# Minibinder design against a Lactobacillales bacteriocin immunity protein

An arginine stood out in the binding site of the target, a bacteriocin immunity protein from Lactobacillales. In the starting model, its long side chain lay against a valine and a leucine of the binder, while its charged tip paired with a binder aspartate.

Target sequence: MDKEIKNNAQRYVGDLIKLLESRTEQPSKLLDITDVLSQVSLKLDSESNPEVLVNKLVNYIRSVAIAGRINFSKEEEALVIELGTIGQKAGINGQYMADFSDKSQFYGIFDKNKIPRR

Starting binder, 86 residues: SREEKIERARRIFENALEGLLRITGDERVREILREIIAISSAGDIEGALEELYDKSYELGDIKDPKPNQAAVLALQAYDIAWKIIN

Backbone model:
């Protein structure tokens, strides 16, 4: 079960990265989103609770896209929704007070990649 | 059936937004959510989903308690309902 979830999430993350990076315009908020998508892709295979990681990812994508006025294409939106349905399995307890836009939540102190500044 | 999917999506969507109504501290958020719920309960779940998406920037600009918070929480309900229907 966790392996199927990780495989599906990896595919959706990878497809979304391809679409977003193929855009002609790359504003800083879009770069923030693709940075986090890439970091999640690196962490998914070793993640003990992939639904929680994906839930945080989708909340980040939605929050940053709203702040940056980024409109997703139908294809991009479908991928975000698929990730969202995976993340909803983690539940939503305590989310009202969370900082959904905190990029640092995806980077540990020992991670090779430092938080890219955009 | 599609009719059963629409009814299930509507129930989940309205319950989630009604939950958000009960916890939001901002009357502007409540007004937007009530309008969207009204579209859904009048039988137009697809129109309600479209309205929520169209209003997501307005919701995001309202600090409740932080910018984007209400919008992101409402879009969680959008994601579930959209997936059930499609």
């Amino acid at each position: 079960m966790d392996k199927e979830i990780k495989n599906n999430a990896q595919r959706y993350v990878g497809d979304l990265i391809k679409l977003l990076e193929s855009r002609t315009e790359q504003p800083s908020k879009l770069l923030d989103i693709t940075d986090v998508l890439s970091q999640v892709s690196l962490k998914l295979d070793s993640e003990s609770n992939p639904e929680v990681l994906v839930n945080k990812l989708v909340n980040y994508i939605r929050s940053v896209a709203i702040a940056g006025r980024i409109n997703f294409s139908k294809e991009e939106e479908a991928l975000v929704i698929e990730l969202g349905t995976i993340g909803q399995k983690a539940g939503i307890n305590g989310q009202y007070m969370a900082d959904f836009s905190d990029k640092s939540q995806f980077y540990g102190i020992f991670d090779k990649n430092k938080i890219p500044r955009r | 059936s599609r009719e059963e999917k629409i009814e299930r999506a509507r129930r989940i969507f309205e319950n989630a937004l009604e939950g958000l109504l009960r916890i939001t501290g901002d009357e502007r958020v409540r007004e937007i959510l009530r309008e969207i719920i009204a579209i859904s309960s009048a039988g137009d779940i697809e129109g309600a989903l479209e309205e929520l998406y169209d209003k997501s920037y307005e919701l995001g600009d309202i600090k409740d308690p932080k910018p984007n918070q209400a919008a992101v929480l409402a879009l969680q309900a959008y994601d579930i309902a959209w997936k059930i229907i499609n």

That arginine was the target's Arg62, and its partners were Val72, Leu75 and Asp79 on the binder's fourth helix. The same helix reached the target's Tyr96 and Phe100 near one end and its Ile81 near the other, while the binder's third helix met the target's Ile66, Arg69 and Glu77. All structures and outcomes here were computed, not measured. Each step was made on the current lead, meaning the best design so far, and its swaps were kept only if it outperformed that lead.

1. The swaps I80V and W82M, both in helix 4, together outperformed the starting design in silico. The binder's Val80 rested against the target's Gln88 as isoleucine had, and Met82 took over the tryptophan's contact with the target's Ile81. Smaller nonpolar side chains apparently sufficed here, although the unchanged partners did not explain the gain, and neither swap was tested alone. Both were carried forward.

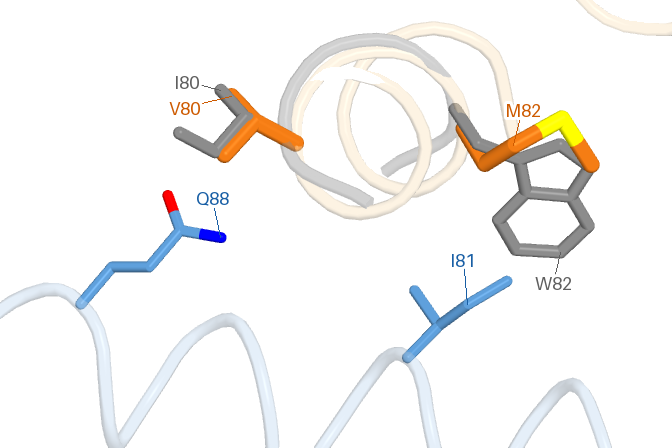
Swaps I80V and W82M, with old side chains in gray, new ones in orange, and the target's Ile81 and Gln88 in blue. In every panel, a dashed line is a polar contact in that particular model; some don't hold up in repeat predictions, and the text doesn't count them.

2. With Y57E in helix 3 and V72T in helix 4, the design underperformed the current lead in silico by a wide margin. The binder's Tyr57 had lain against the target's Ile66 and Arg69 and hydrogen-bonded to its Asn71, while Val72 had nestled among the target's Asn59, Arg62, Ser63 and Phe100. The variant could not be placed reliably on the target. Both swaps made a well-packed position more polar, so either could have been responsible.

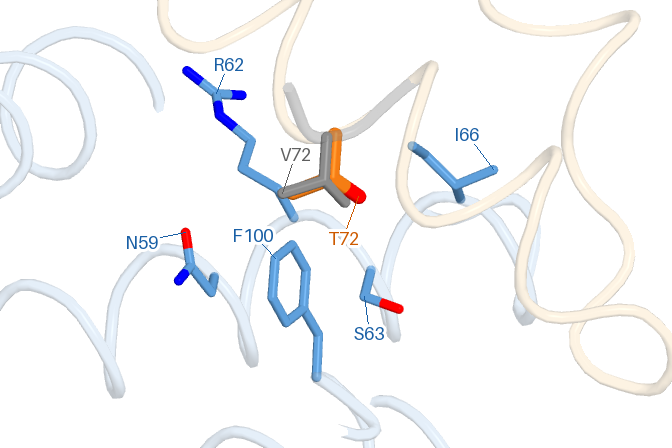
The V72T swap with the target's Asn59, Arg62, Ser63, Ile66 and Phe100.

3. N68Q, early in helix 4, outperformed the current lead in silico and was kept. The binder's Asn68 had hydrogen-bonded to the side chain and backbone of the target's Ser63, whereas the longer Gln68 only grazed the target's Ile66 and Ala67. The binder's Tyr57 gave up its bond to the target's Asn71 but settled against Ala65 and Ile70, bonding to the latter's backbone. The binder's Ile23 and Asp64 lost their contacts with the target's Tyr96. The benefit may therefore have been indirect, coming from a better seat for Tyr57.

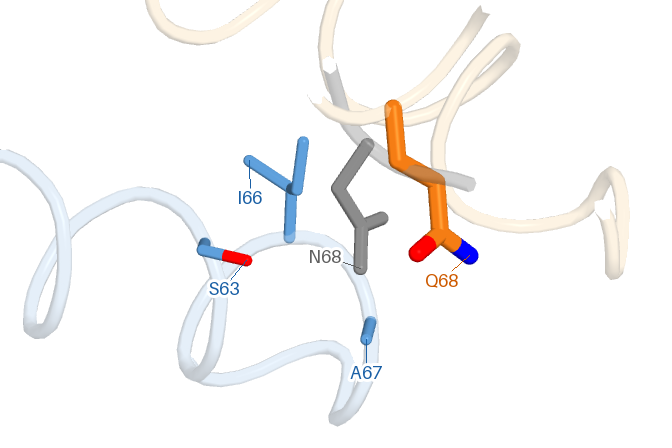
The N68Q swap with the target's Ser63, Ile66 and Ala67.

4. G60A in helix 3 was paired with Q69I in helix 4, and the pair badly underperformed in silico. The binder's Gly60 had skimmed the target's Ile66 and Ala67, and Gln69 had hydrogen-bonded to the target's backbone at Tyr96, Ala98 and Phe100. No dependable binding arrangement emerged afterward. An isoleucine side chain cannot make such bonds to a loop, which was a plausible cause, though the added methyl at position 60 could also have contributed.

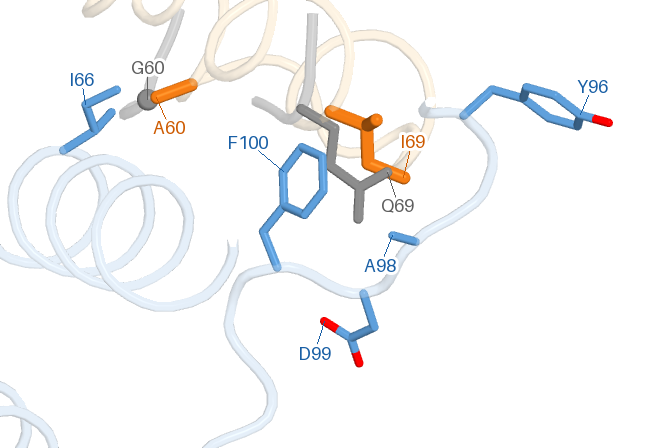
Swaps Q69I and G60A with the target's Ile66, Tyr96, Ala98, Asp99 and Phe100.

5. Y57I and D79L gave a design that underperformed heavily in silico. In the current lead, Tyr57 spanned the target's Ala65, Ile66, Arg69 and Ile70, and Asp79 formed the salt bridge with the target's Arg62. The variant's position on the target was uncertain. Leucine removed a negative charge from near the target's Glu77, but any relief was probably outweighed by losing the salt bridge, the tyrosine or both.

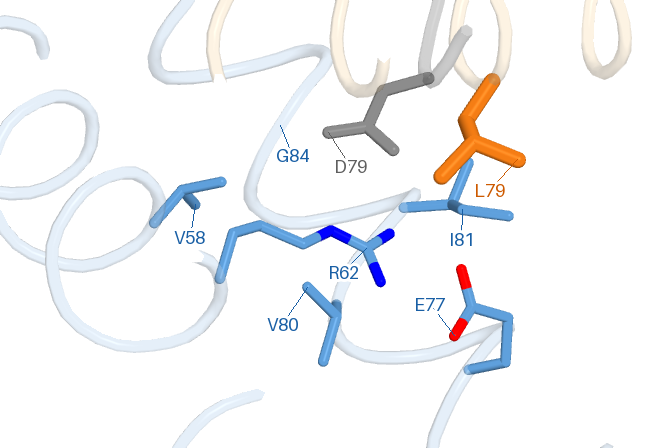
The D79L swap with the target's Val58, Arg62, Glu77, Val80, Ile81 and Gly84.

6. The single swap Y78W, in helix 4, greatly underperformed the current lead in silico. The binder's Tyr78 had leaned on the target's Ile81, and with tryptophan there the model found no trustworthy complex. Aromatic character alone was evidently not enough. The larger ring may have fitted poorly, or the tyrosine hydroxyl may have mattered.

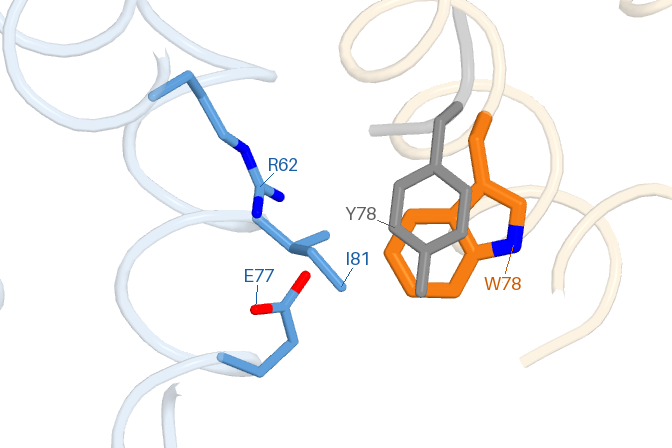
The Y78W swap with the target's Arg62, Glu77 and Ile81.

7. This step combined G60A, Q68N and K83R, and it underperformed sharply in silico. The binder's Ala60 pressed on the target's Ile66, Asn68 regained a hydrogen bond to the target's Ser63, and Arg83 kept lysine's salt bridge with the target's Glu82. The binder's Ile23, Asp64 and Pro65 picked up contacts with the target's Tyr96, but Tyr57 lost its hold on the target's Ala65 and Ile70. This largely reversed step 3 and suggested that the seating of Tyr57 mattered more than the regained contacts, though no one swap could be blamed.

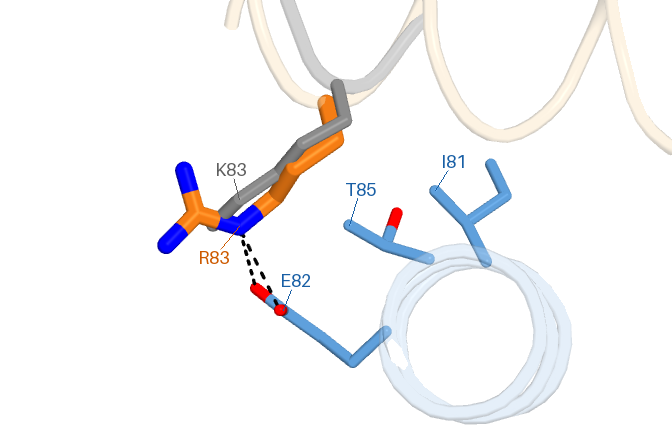
The K83R swap with the target's Ile81, Glu82 and Thr85.

8. A71L, in helix 4, underperformed in silico by a large margin. The binder's Ala71 had just brushed the target's Ile66, whereas Leu71 made no lasting contact with the target. The binder's Tyr57 again came away from the target's Ala65 and Ile70. The extra bulk may have shifted how helices 3 and 4 sat against this patch.

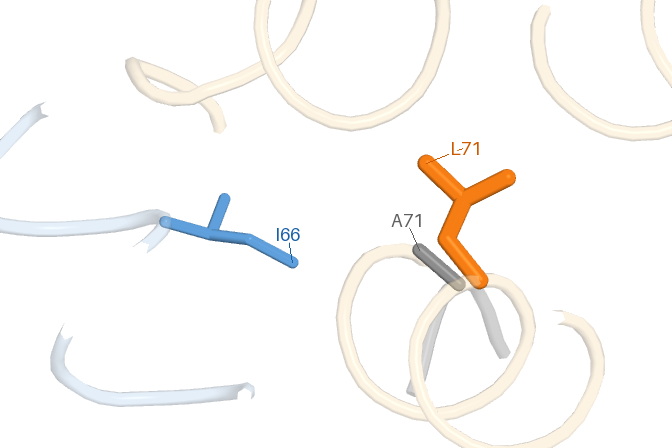
The A71L swap with the target's Ile66.

9. Q68N, A71I and M82W were made together, and the result strongly underperformed the current lead in silico. The binder's Asn68 bonded to the target's Ser63 again, Ile71 stayed in marginal contact with the target's Ile66, and Trp82 met the target's Ile81 as methionine had. These contacts did not account for the drop. It was, however, consistent with earlier steps, since the design undid swaps from steps 1 and 3 and again enlarged position 71.

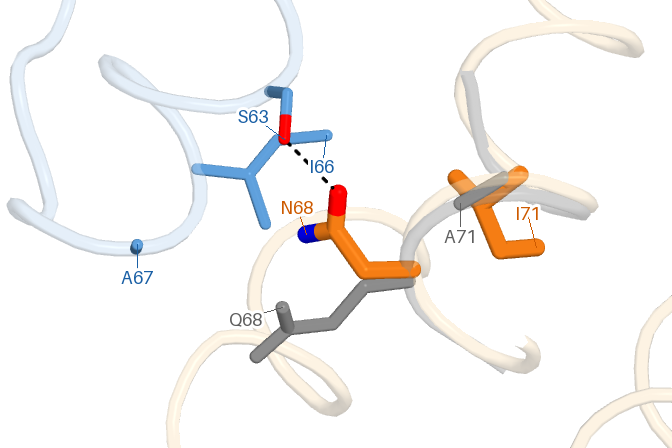
Swaps Q68N and A71I with the target's Ser63, Ile66 and Ala67.

10. A design carrying A70G, L73K and D79E, all in helix 4, underperformed severely in silico. The binder's Glu79 preserved the salt bridge to the target's Arg62 and added a hydrogen bond to its Gln88. However, Gly70 lost alanine's faint contact with the target's Tyr96, and Lys73 reached Tyr96 but no longer Phe100. The binder's Tyr57 also lost some packing, and its Gln69 lost the bond to the target's Phe100 backbone. A charge beside the aromatic patch, or a helix loosened by glycine, may have been the cause.

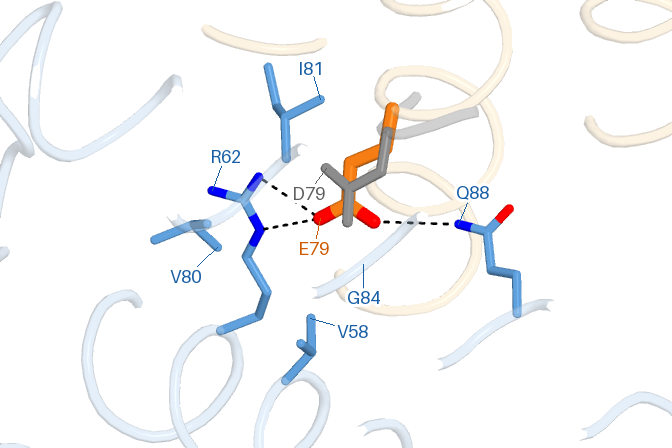
The D79E swap with the target's Val58, Arg62, Val80, Ile81, Gly84 and Gln88.

11. A70L, V72N and K83R, again all in helix 4, underperformed the current lead in silico by a long way. The binder's Ala70 had sat at the edge of the target's Tyr96, Val72 against its Arg62 and Phe100, and Lys83 against its Glu82 and Thr85. The new complex was too uncertain to read. As in step 2, a polar replacement for Val72 was a reasonable suspect, but it was not isolated.

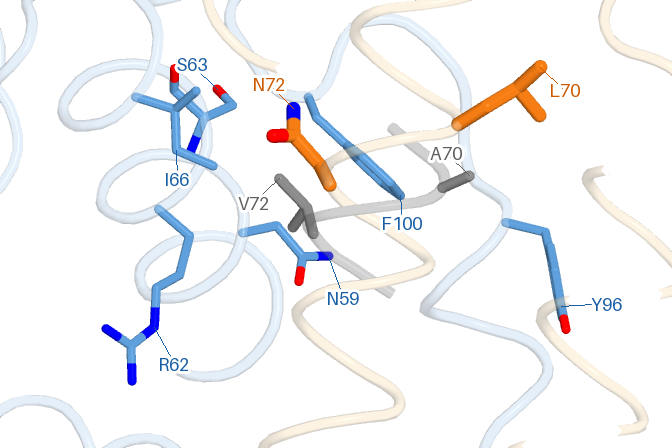
Swaps V72N and A70L with the target's Asn59, Arg62, Ser63, Ile66, Tyr96 and Phe100.

12. Y57F in helix 3 and Q76S in helix 4 together underperformed greatly in silico. The binder's Phe57 still lay against the target's Ile66 and Arg69, but it lacked the hydroxyl to bond with the Ile70 backbone and no longer reached Ala65. The binder's Ser76 bonded to the target's Gln88, where glutamine had bonded to Asn59. Its Gln69 gained contact with the target's Tyr96 but lost the bond to Phe100. The missing hydroxyl and the shorter reach at position 76 were both plausible causes.

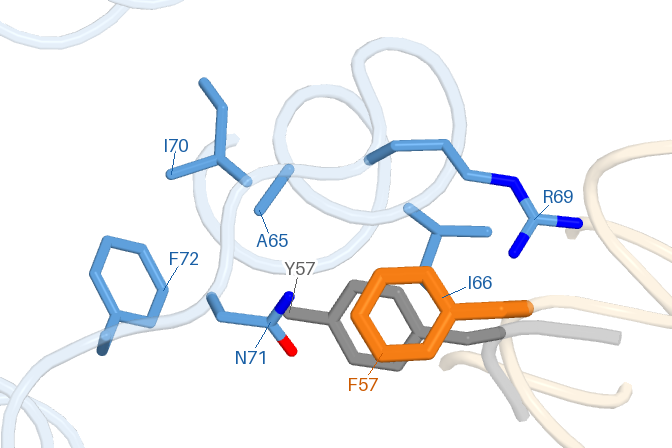
The Y57F swap with the target's Ala65, Ile66, Arg69, Ile70, Asn71 and Phe72.

13. With Y57M and Y78I, the binder badly underperformed the current lead in silico. Its Tyr57 had covered the target's surface around Ile66 and Ile70, and its Tyr78 had met the target's Ile81. No credible placement remained. Both replacements were hydrophobic, which suggested that a flat ring or a hydroxyl mattered at one or both positions.

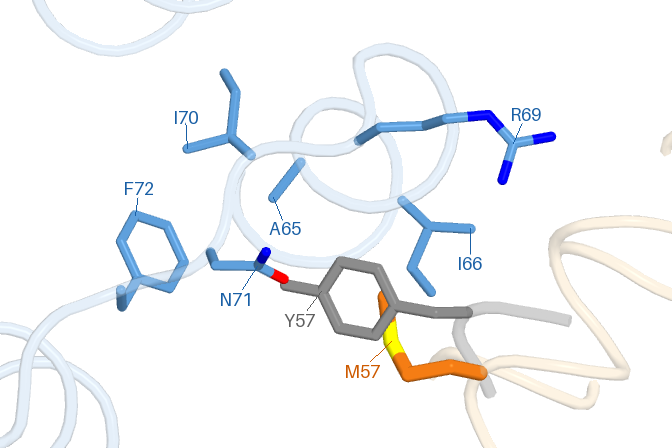
The Y57M swap with the target's Ala65, Ile66, Arg69, Ile70, Asn71 and Phe72.

14. E51D, in helix 3, underperformed heavily in silico. Neither Glu51 nor Asp51 of the binder held any consistent contact with the target, so the interface offered no explanation. Aspartate favors helices less than glutamate does and may have unsettled the helix carrying Tyr57.

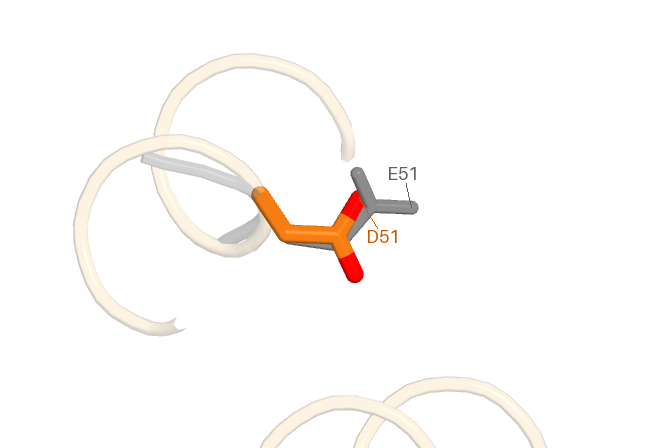
The E51D swap, with no target residue near enough to be drawn.

15. E18R and I23K in helix 1, with T24V in the following loop, outperformed the current lead in silico. The binder's position 18 stayed clear of the target, while Lys23 made a glancing contact with the target's Tyr96 that isoleucine had lacked. The binder's Val24 sat against that ring, which threonine had only grazed, and its Gln69 lost the bond to the target's Phe100 backbone. Better nonpolar cover for Tyr96 may have helped, but the swaps were not tested separately. All three were kept.

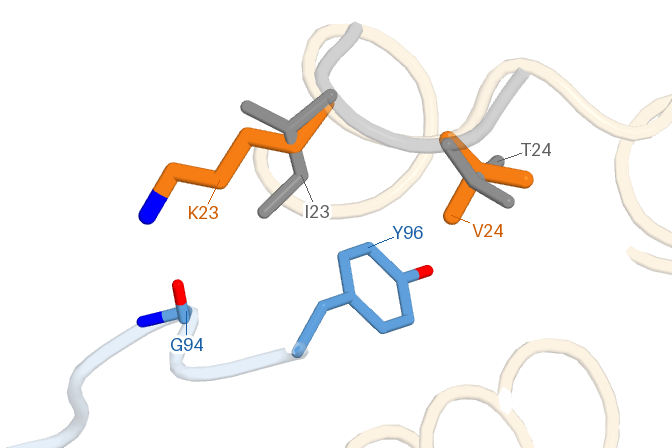
Swaps I23K and T24V with the target's Gly94 and Tyr96.

16. A70F, L73N and K83R, in helix 4, produced a design that underperformed the current lead in silico by a wide margin. The binder's Ala70 had bordered the target's Tyr96, Leu73 had spanned that ring and Phe100, and Lys83 had paired with the target's Glu82. The variant had no reliable position on the target. Crowding at position 70 or, as in step 10, a polar residue at 73 could have disrupted the fit against the aromatic patch.

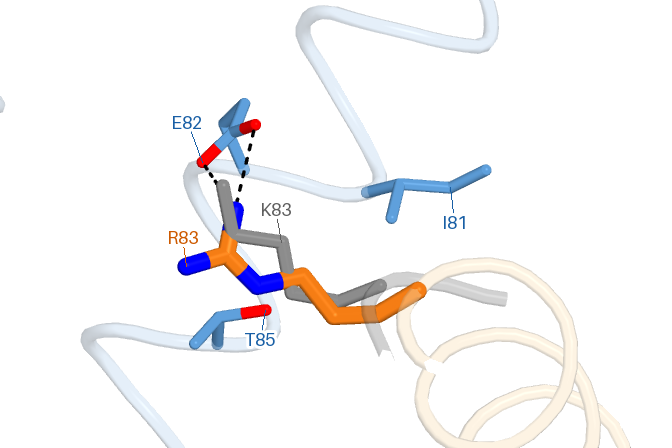
The K83R swap with the target's Ile81, Glu82 and Thr85.

The best design overall came from step 15 and carried E18R, I23K, T24V, N68Q, I80V and W82M. It far outperformed the starting design in silico, and its interface was predicted with confidence.

Final binder: SREEKIERARRIFENALRGLLRKVGDERVREILREIIAISSAGDIEGALEELYDKSYELGDIKDPKPQQAAVLALQAYDVAMKIIN

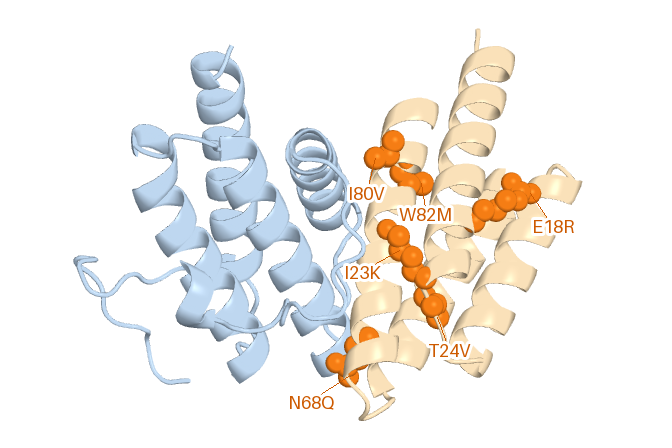
The whole final complex, with the target in pale blue, the binder in pale orange, and side chains that differ from the start as orange spheres.

The predictions favored a binder whose fourth helix carried most of the interface. Nonpolar Val72 and Leu75 and acidic Asp79 surrounded the target's Arg62, while nonpolar Leu73 and Val24 covered the target's aromatic patch of Tyr96 and Phe100. The binder's Gln69 hydrogen-bonded to the target's loop backbone, and its Gln76 to the target's Asn59 and Gln88. Farther along, the binder's Tyr78 and Met82 met the target's Ile81, Val80 met its Gln88, and basic Lys83 paired with its Glu82. On helix 3, the favored arrangement had Tyr57 bonded to the target's Ile70 backbone, a fit that came with glutamine at binder position 68. The binder's Tyr53 and Asp61, never varied, engaged the target's Glu77 and Arg69.

The predictions disfavored leucine at binder position 71, tryptophan at 78 and aspartate at 51, each tested alone. They also went against every design that replaced Tyr57, Gln69, Gln76 or Asp79, put a polar residue at 72 or 73, or altered Gly60, Ala70 or Lys83. Those swaps always came with others, so each is a less certain thing to avoid.